Designing a minibinder against a cyanophycin synthase-like protein

The target is the cyanophycin synthase-like N-terminal domain-containing protein from the Telluria group.

Target sequence: MKIIDQRFISGQNRYSNRPCLLSILELDDAAASPADVRSTAAKLKGVLGNLPRLERLINVIGPVDADAAPAGHFQLARLIQAVTLELQRLAGSEVTVGFVGALPRMPGRYRLVLPYRMERIAAAAVKAALEVVNAVRAGRIVDLAAVMAQLRAAGERRVTARAAP

Starting binder sequence: MLEKLKKMSKEERKKLFRENPGAGDQVNDSIENNEELSDEEHMKKTDEFIYIFFEVQELLDKEQ

Co-folded model of the target and the binder:
Amino acid sequence: MKIIDQRFISGQNRYSNRPCLLSILELDDAAASPADVRSTAAKLKGVLGNLPRLERLINVIGPVDADAAPAGHFQLARLIQAVTLELQRLAGSEVTVGFVGALPRMPGRYRLVLPYRMERIAAAAVKAALEVVNAVRAGRIVDLAAVMAQLRAAGERRVTARAAP
Amino acid sequence: MLEKLKKMSKEERKKLFRENPGAGDQVNDSIENNEELSDEEHMKKTDEFIYIFFEVQELLDKEQ
Repeated sequence: MKIIDQRFISGQNRYSNRPCLLSILELDDAAASPADVRSTAAKLKGVLGNLPRLERLINVIGPVDADAAPAGHFQLARLIQAVTLELQRLAGSEVTVGFVGALPRMPGRYRLVLPYRMERIAAAAVKAALEVVNAVRAGRIVDLAAVMAQLRAAGERRVTARAAP
Repeated sequence: MLEKLKKMSKEERKKLFRENPGAGDQVNDSIENNEELSDEEHMKKTDEFIYIFFEVQELLDKEQ
């Protein structure tokens, strides 16, 4: 799973009165069965703990018809959105809302729309969320403390004008 | 459904989302599952929903 396009939309825009980060996600077609989504969600709880936004999403993931192939991809994209929001909250950027939706007639492609306060934290959180979900699905260990340290560093990057080269 | 949401006042929308945390996902699912929509209609309805959803969530956040 990867980000194939990303754009900051400043000012008032079609999505919000606030600046938004638009990310286009590409998910693998064959990998997102309903069982795979539930397994991924369970592993994410092990890494992130009892996070309210992830718990809400898990509770609304109902049974998926085995013949409804696109539904697994959409729920996986919703997991990525939920993880993105929780990582921003843990980094001290209280962003309570985001949106993820399928792109029409583009299987496995989704748009993730996030209002943001700080561009660097929002972009880093989307990247980190994908890395966490990819690692969890690959059976790799996630070091959440390292993820959060990188995310906070992205938000705190400041160079004063009086610093000599 | 999005059409019902569009007819609600700001206060009615706030109450709906406060009492039903999953309502936004349900509206999104109803748009996603509607095979009758053209691509343009799908994107338009989704954009309309996003704007309402983000506005309502901002209002709910201010109540804290």

All structures and binding outcomes here are computed predictions, untested by experiment.

Problem: The binder's His42, in helix 4, rests against the target's Pro104. What does the substitution H42Y do?

Solution: Computed binding drops sharply, and the starting design remains the incumbent, the best so far. The model cannot place the variant reliably; perhaps the larger ring fits poorly beside this target loop.

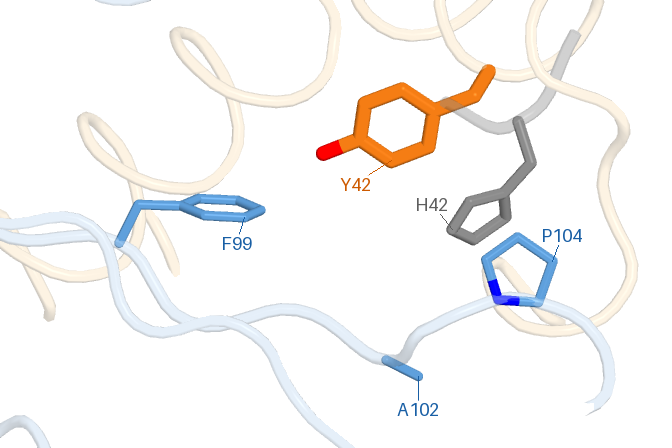
H42Y overlaid on the earlier pose near target Phe99, Ala102 and Pro104, with the old side chain gray, the new one orange and target residues blue. Each close-up shows one of several predicted models, with close polar atoms joined by dashes; the text follows the consensus of the predictions, so the two can differ.

Problem: Binder Asn28 touches target Phe99 and hydrogen-bonds to the Val100 backbone, while binder Phe54 lies against target Tyr15, Val97, Gly98, Phe99, Val113 and Pro115. How do N28Q and F54I fare together?

Solution: The pair is far less likely to bind, by the model, and no dependable pose emerges. Isoleucine may cover that broad hydrophobic patch poorly, but either substitution could be responsible.

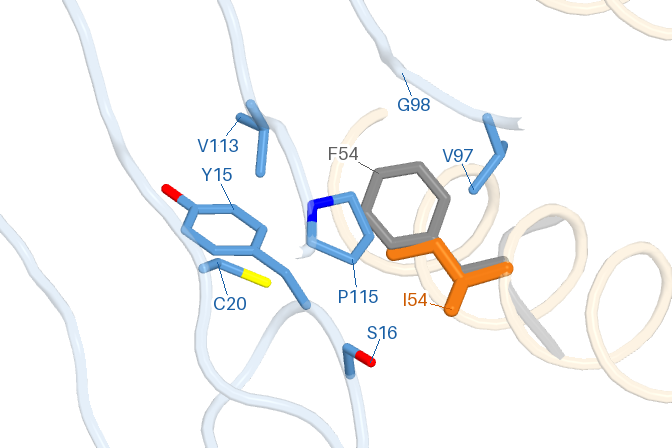
F54I overlaid on the earlier pose, among target Tyr15, Val97, Val113 and Pro115.

Problem: In binder helix 3, Glu32 touches target Phe74 and Ala102, hydrogen-bonding to the latter's backbone. What follows from E32P?

Solution: Computed binding is about level, so the incumbent stays. Proline only grazes Ala102, and binder Tyr51 loses its hydrogen bond to target Asn17. Neither hydrogen bond appears essential here.

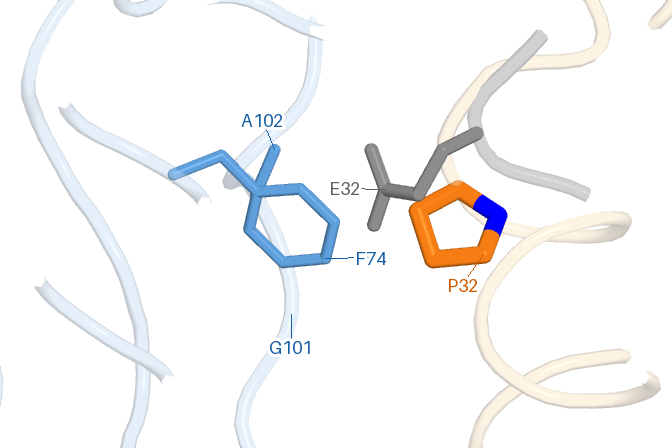
E32P beside target Phe74, Gly101 and Ala102.

Problem: Binder Phe49 contacts target Phe99, part of the patch under binder Phe54. What happens with F49L plus F54N?

Solution: Computed binding falls steeply, leaving no trustworthy pose. Putting polar asparagine on a hydrophobic surface is a plausible cause, though this step does not isolate it.

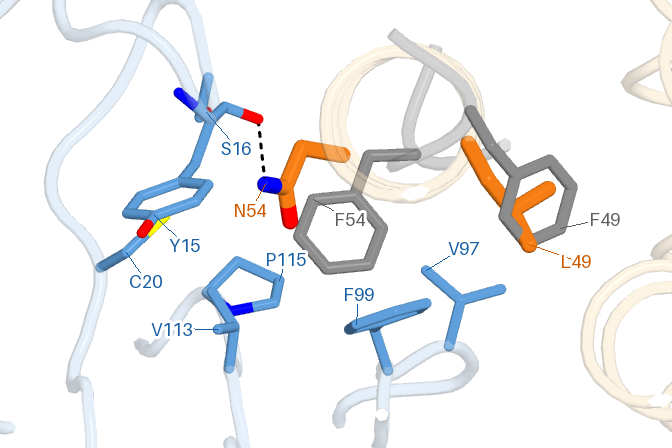
F49L and F54N with target Tyr15, Val97, Phe99 and Val113.

Problem: Binder Glu58 lies against target Arg18. How does the charge reversal E58K play out?

Solution: The model finds binding much less likely and cannot settle on a placement. Lysine may be repelled by the similarly positive arginine.

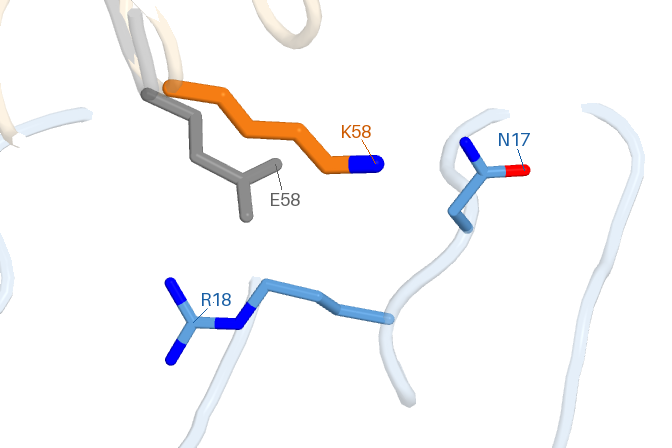
E58K overlaid on the earlier pose, near target Asn17 and Arg18.

Problem: Asp25, in binder helix 3, forms salt bridges with target Arg56 and Arg78. What does D25Y bring?

Solution: Computed binding goes up, and this variant becomes the incumbent. Tyrosine lies against target Leu57, Val60 and Arg78. Covering nonpolar surface may be worth more here than salt bridges, which compete with water.

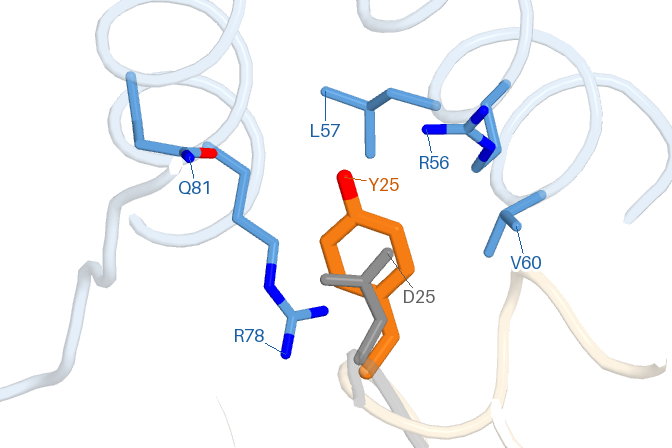
D25Y among target Arg56, Leu57, Val60, Arg78 and Gln81.

Problem: Binder Tyr51 runs along target Arg14, Tyr15 and Ser16 and hydrogen-bonds to Asn17. What is the effect of Y51N?

Solution: The variant is far less likely to bind, by the model. Its pose is uncertain, but asparagine is probably too small to cover this loop as the ring does.

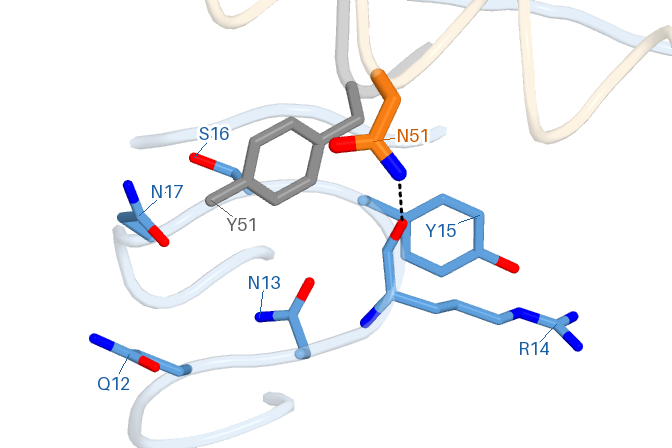
Y51N beside target Arg14, Tyr15, Ser16 and Asn17.

Problem: Binder Glu32 still meets target Phe74 and Ala102. How does E32I compare with the incumbent?

Solution: Computed binding goes down. Isoleucine hardly reaches Ala102, and binder Pro21, Tyr25 and Asn28 lose contacts with target Arg56, Leu57 and Val100, respectively. Proline gave up the Ala102 hydrogen bond without a clear penalty in the earlier design, so these wider losses may matter more.

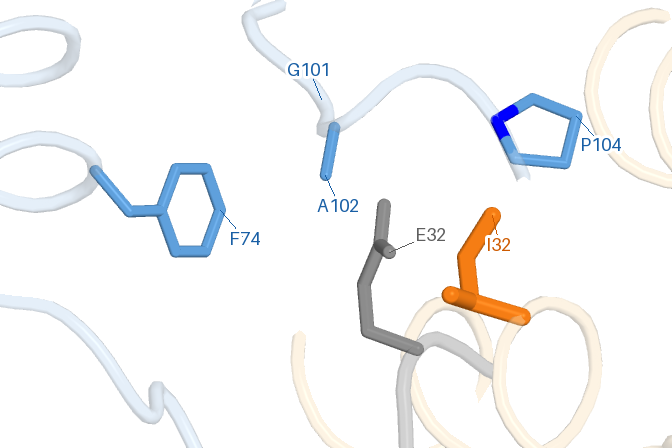
E32I near target Phe74, Ala102 and Pro104.

Problem: Pro21, in a binder loop, touches target Arg56, and binder Met43 sits against target Pro104 and Arg111. What comes of P21Y with M43D?

Solution: There is a large fall in computed binding, with no reliable complex to inspect. Losing proline's rigidity or methionine's nonpolar reach could each contribute.

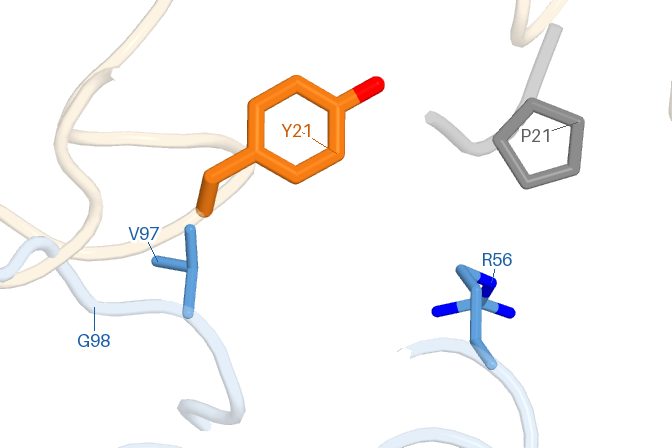
P21Y overlaid on the earlier pose, with target Arg56, Val97 and Gly98.

Problem: Binder Tyr25 contacts target Leu57, Val60 and Arg78, while binder Asp47 forms salt bridges with target Arg14 and Arg111. Where do Y25P and D47S lead?

Solution: Binding becomes much less likely, by the model, and the pose is unresolved. Proline removes the ring and serine removes the charge; either loss might be enough.

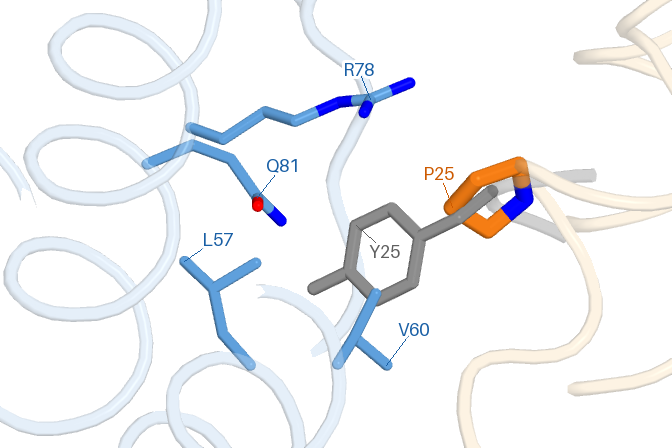
Y25P overlaid on the earlier pose, near target Leu57, Val60, Arg78 and Gln81.

Problem: What does D47S do alone, replacing only the binder aspartate that pairs with those target arginines?

Solution: Computed binding again drops heavily. Serine touches target Arg14 but makes neither salt bridge. Binder Asn28 also loses its bond to target Val100, and binder Asp39 its packing against target Pro104 and Arg105. The charge at position 47 seems to anchor the wider interface.

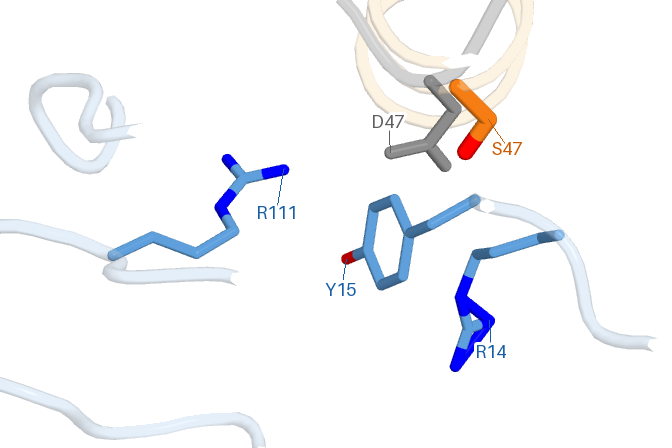
D47S with target Arg14, Tyr15 and Arg111.

Problem: Binder Phe49 and Phe53, both in helix 4, touch target Phe99 and Val97, respectively. How does the combination of F49L and F53I fare?

Solution: It is more likely to bind, by the model, and both substitutions join D25Y in the incumbent. Leu49 keeps the Phe99 contact, while Ile53 spans target Val97, Gly98 and Phe99. Binder Phe17 now reaches target Val97, although binder Phe54 loses part of its patch. Smaller hydrophobic side chains may fit more snugly, but neither substitution can take sole credit. The tolerance of F49L here also points toward F54N as the earlier liability.

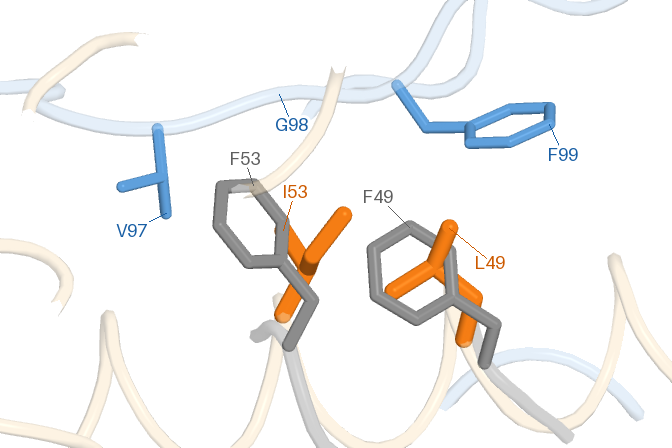
F49L and F53I alongside target Val97, Gly98 and Phe99.

Problem: In this incumbent, Phe17 of binder helix 2 touches target Val97, and binder Tyr51 touches target Ser16. What results from F17V with Y51H?

Solution: Computed binding goes far down. Valine contacts target Thr96 and Val97, and histidine contacts target Tyr15 and Ser16, but binder Tyr25 loses hydrogen bonds to target Arg78 and Gln81. With binder Phe54 also regaining packing, the contacts do not readily explain so large a drop.

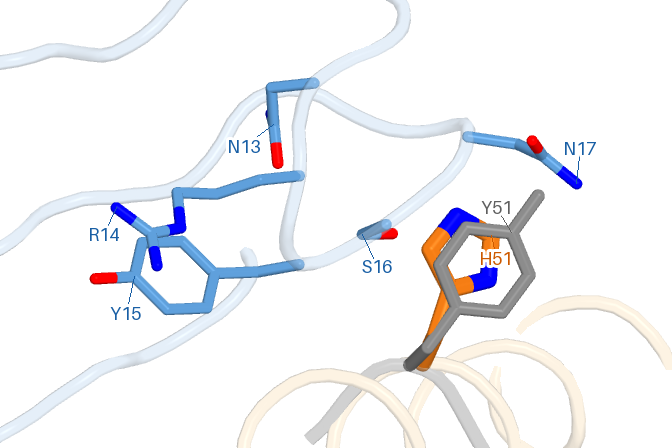
Y51H near target Arg14, Tyr15, Ser16 and Asn17.

Problem: Binder His42 still rests on target Pro104. What about H42F?

Solution: The model rates binding far less likely and offers no convincing pose. Phenylalanine fares like tyrosine, suggesting that histidine's smaller size or ring nitrogens matter.

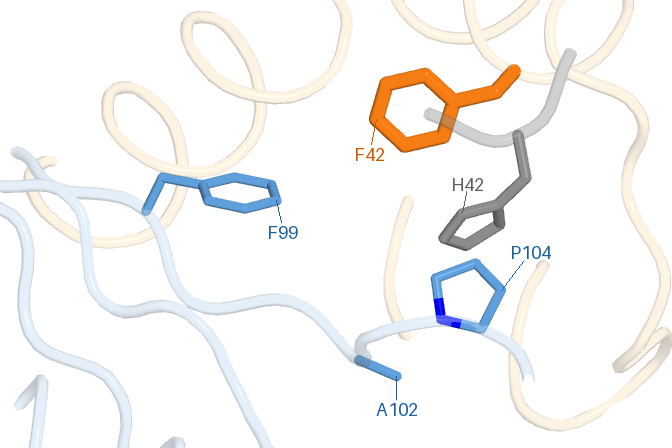
H42F overlaid on the earlier pose, beside target Phe99, Ala102 and Pro104.

Problem: Binder Asp47 continues to bridge target Arg14 and Arg111. What does D47T change?

Solution: Computed binding declines. Threonine merely brushes target Arg14, Tyr15 and Arg111. As with serine, a neutral hydroxyl appears unable to replace the carboxylate.

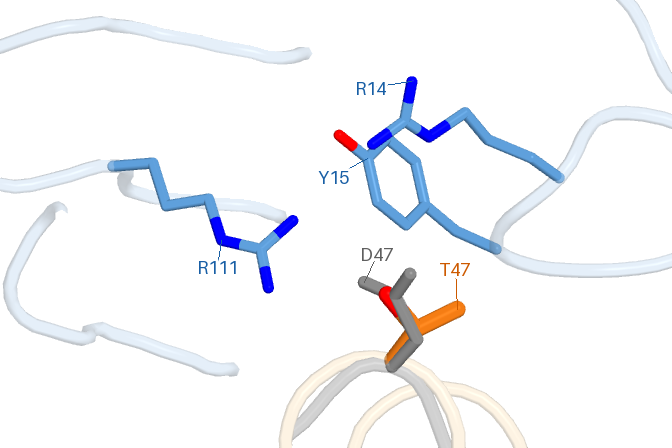
D47T among target Arg14, Tyr15 and Arg111.

Problem: Asp29, in binder helix 3, makes a salt bridge with target Arg78. What happens with D29T?

Solution: Computed binding rises, and the incumbent takes on D29T. Threonine has no consistent target partner, but the pose shifts. Binder Met43 gains target Leu103 and binder Phe54 recovers target Tyr15 and Val97, while binder Phe17 leaves Val97 and binder Glu19 and Pro21 leave target Arg56. The benefit probably comes indirectly, through this repositioning.

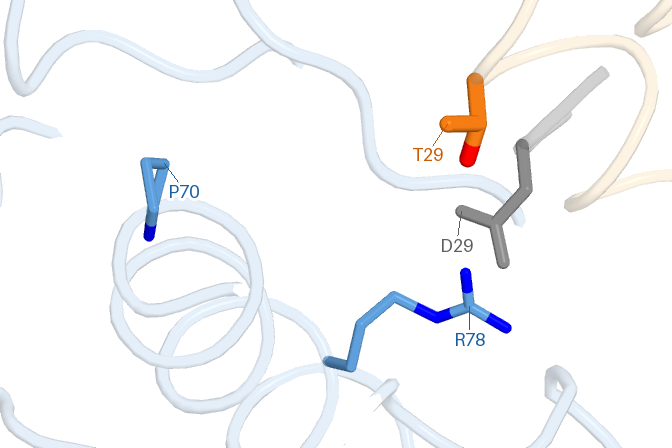
D29T with target Pro70 and Arg78.

The best design overall carries D25Y, D29T, F49L and F53I. By the model, it is far more likely to bind than the starting design, and its interface is confidently predicted.

Final binder sequence: MLEKLKKMSKEERKKLFRENPGAGYQVNTSIENNEELSDEEHMKKTDELIYIIFEVQELLDKEQ

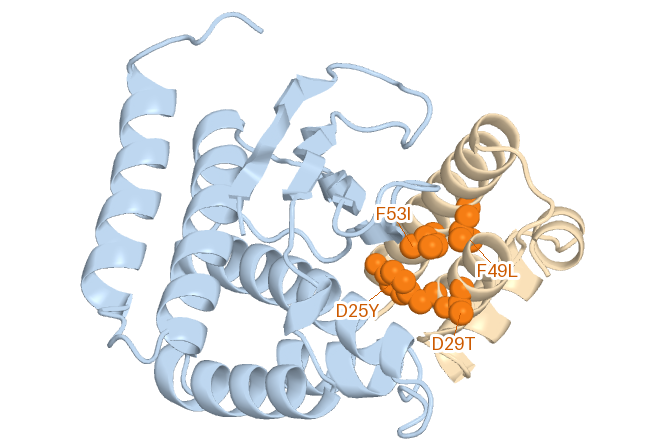
The whole final complex, with the target pale blue, the binder pale orange and side chains that differ from the start as orange spheres.

The predictions favor a hydrophobic face on binder helix 4, with Ile50, Ile53 and Phe54 gathered around target Phe99 and the Phe54 ring extending to target Tyr15, Val113 and Pro115. Leucine at binder position 49 and isoleucine at 53 are preferred, as a pair, to phenylalanines. Along the same helix, the model favors a negative charge at 47 facing target Arg14 and Arg111, and histidine at 42 against target Pro104.

On binder helix 3, the predictions favor tyrosine at 25, which ends up against target Ile61 and Phe74 and hydrogen-bonded to Gln81, and threonine at 29. Salt bridges thus seem to differ in value: those to target Arg78 can go, while those from binder Asp47 are best kept.

The binder changes that the predictions discourage are neutral hydroxyl side chains at 47, larger rings at 42, lysine at 58, isoleucine at 32 and asparagine in place of Tyr51. Replacing Phe54 also looks unfavorable, although that evidence comes only from paired substitutions.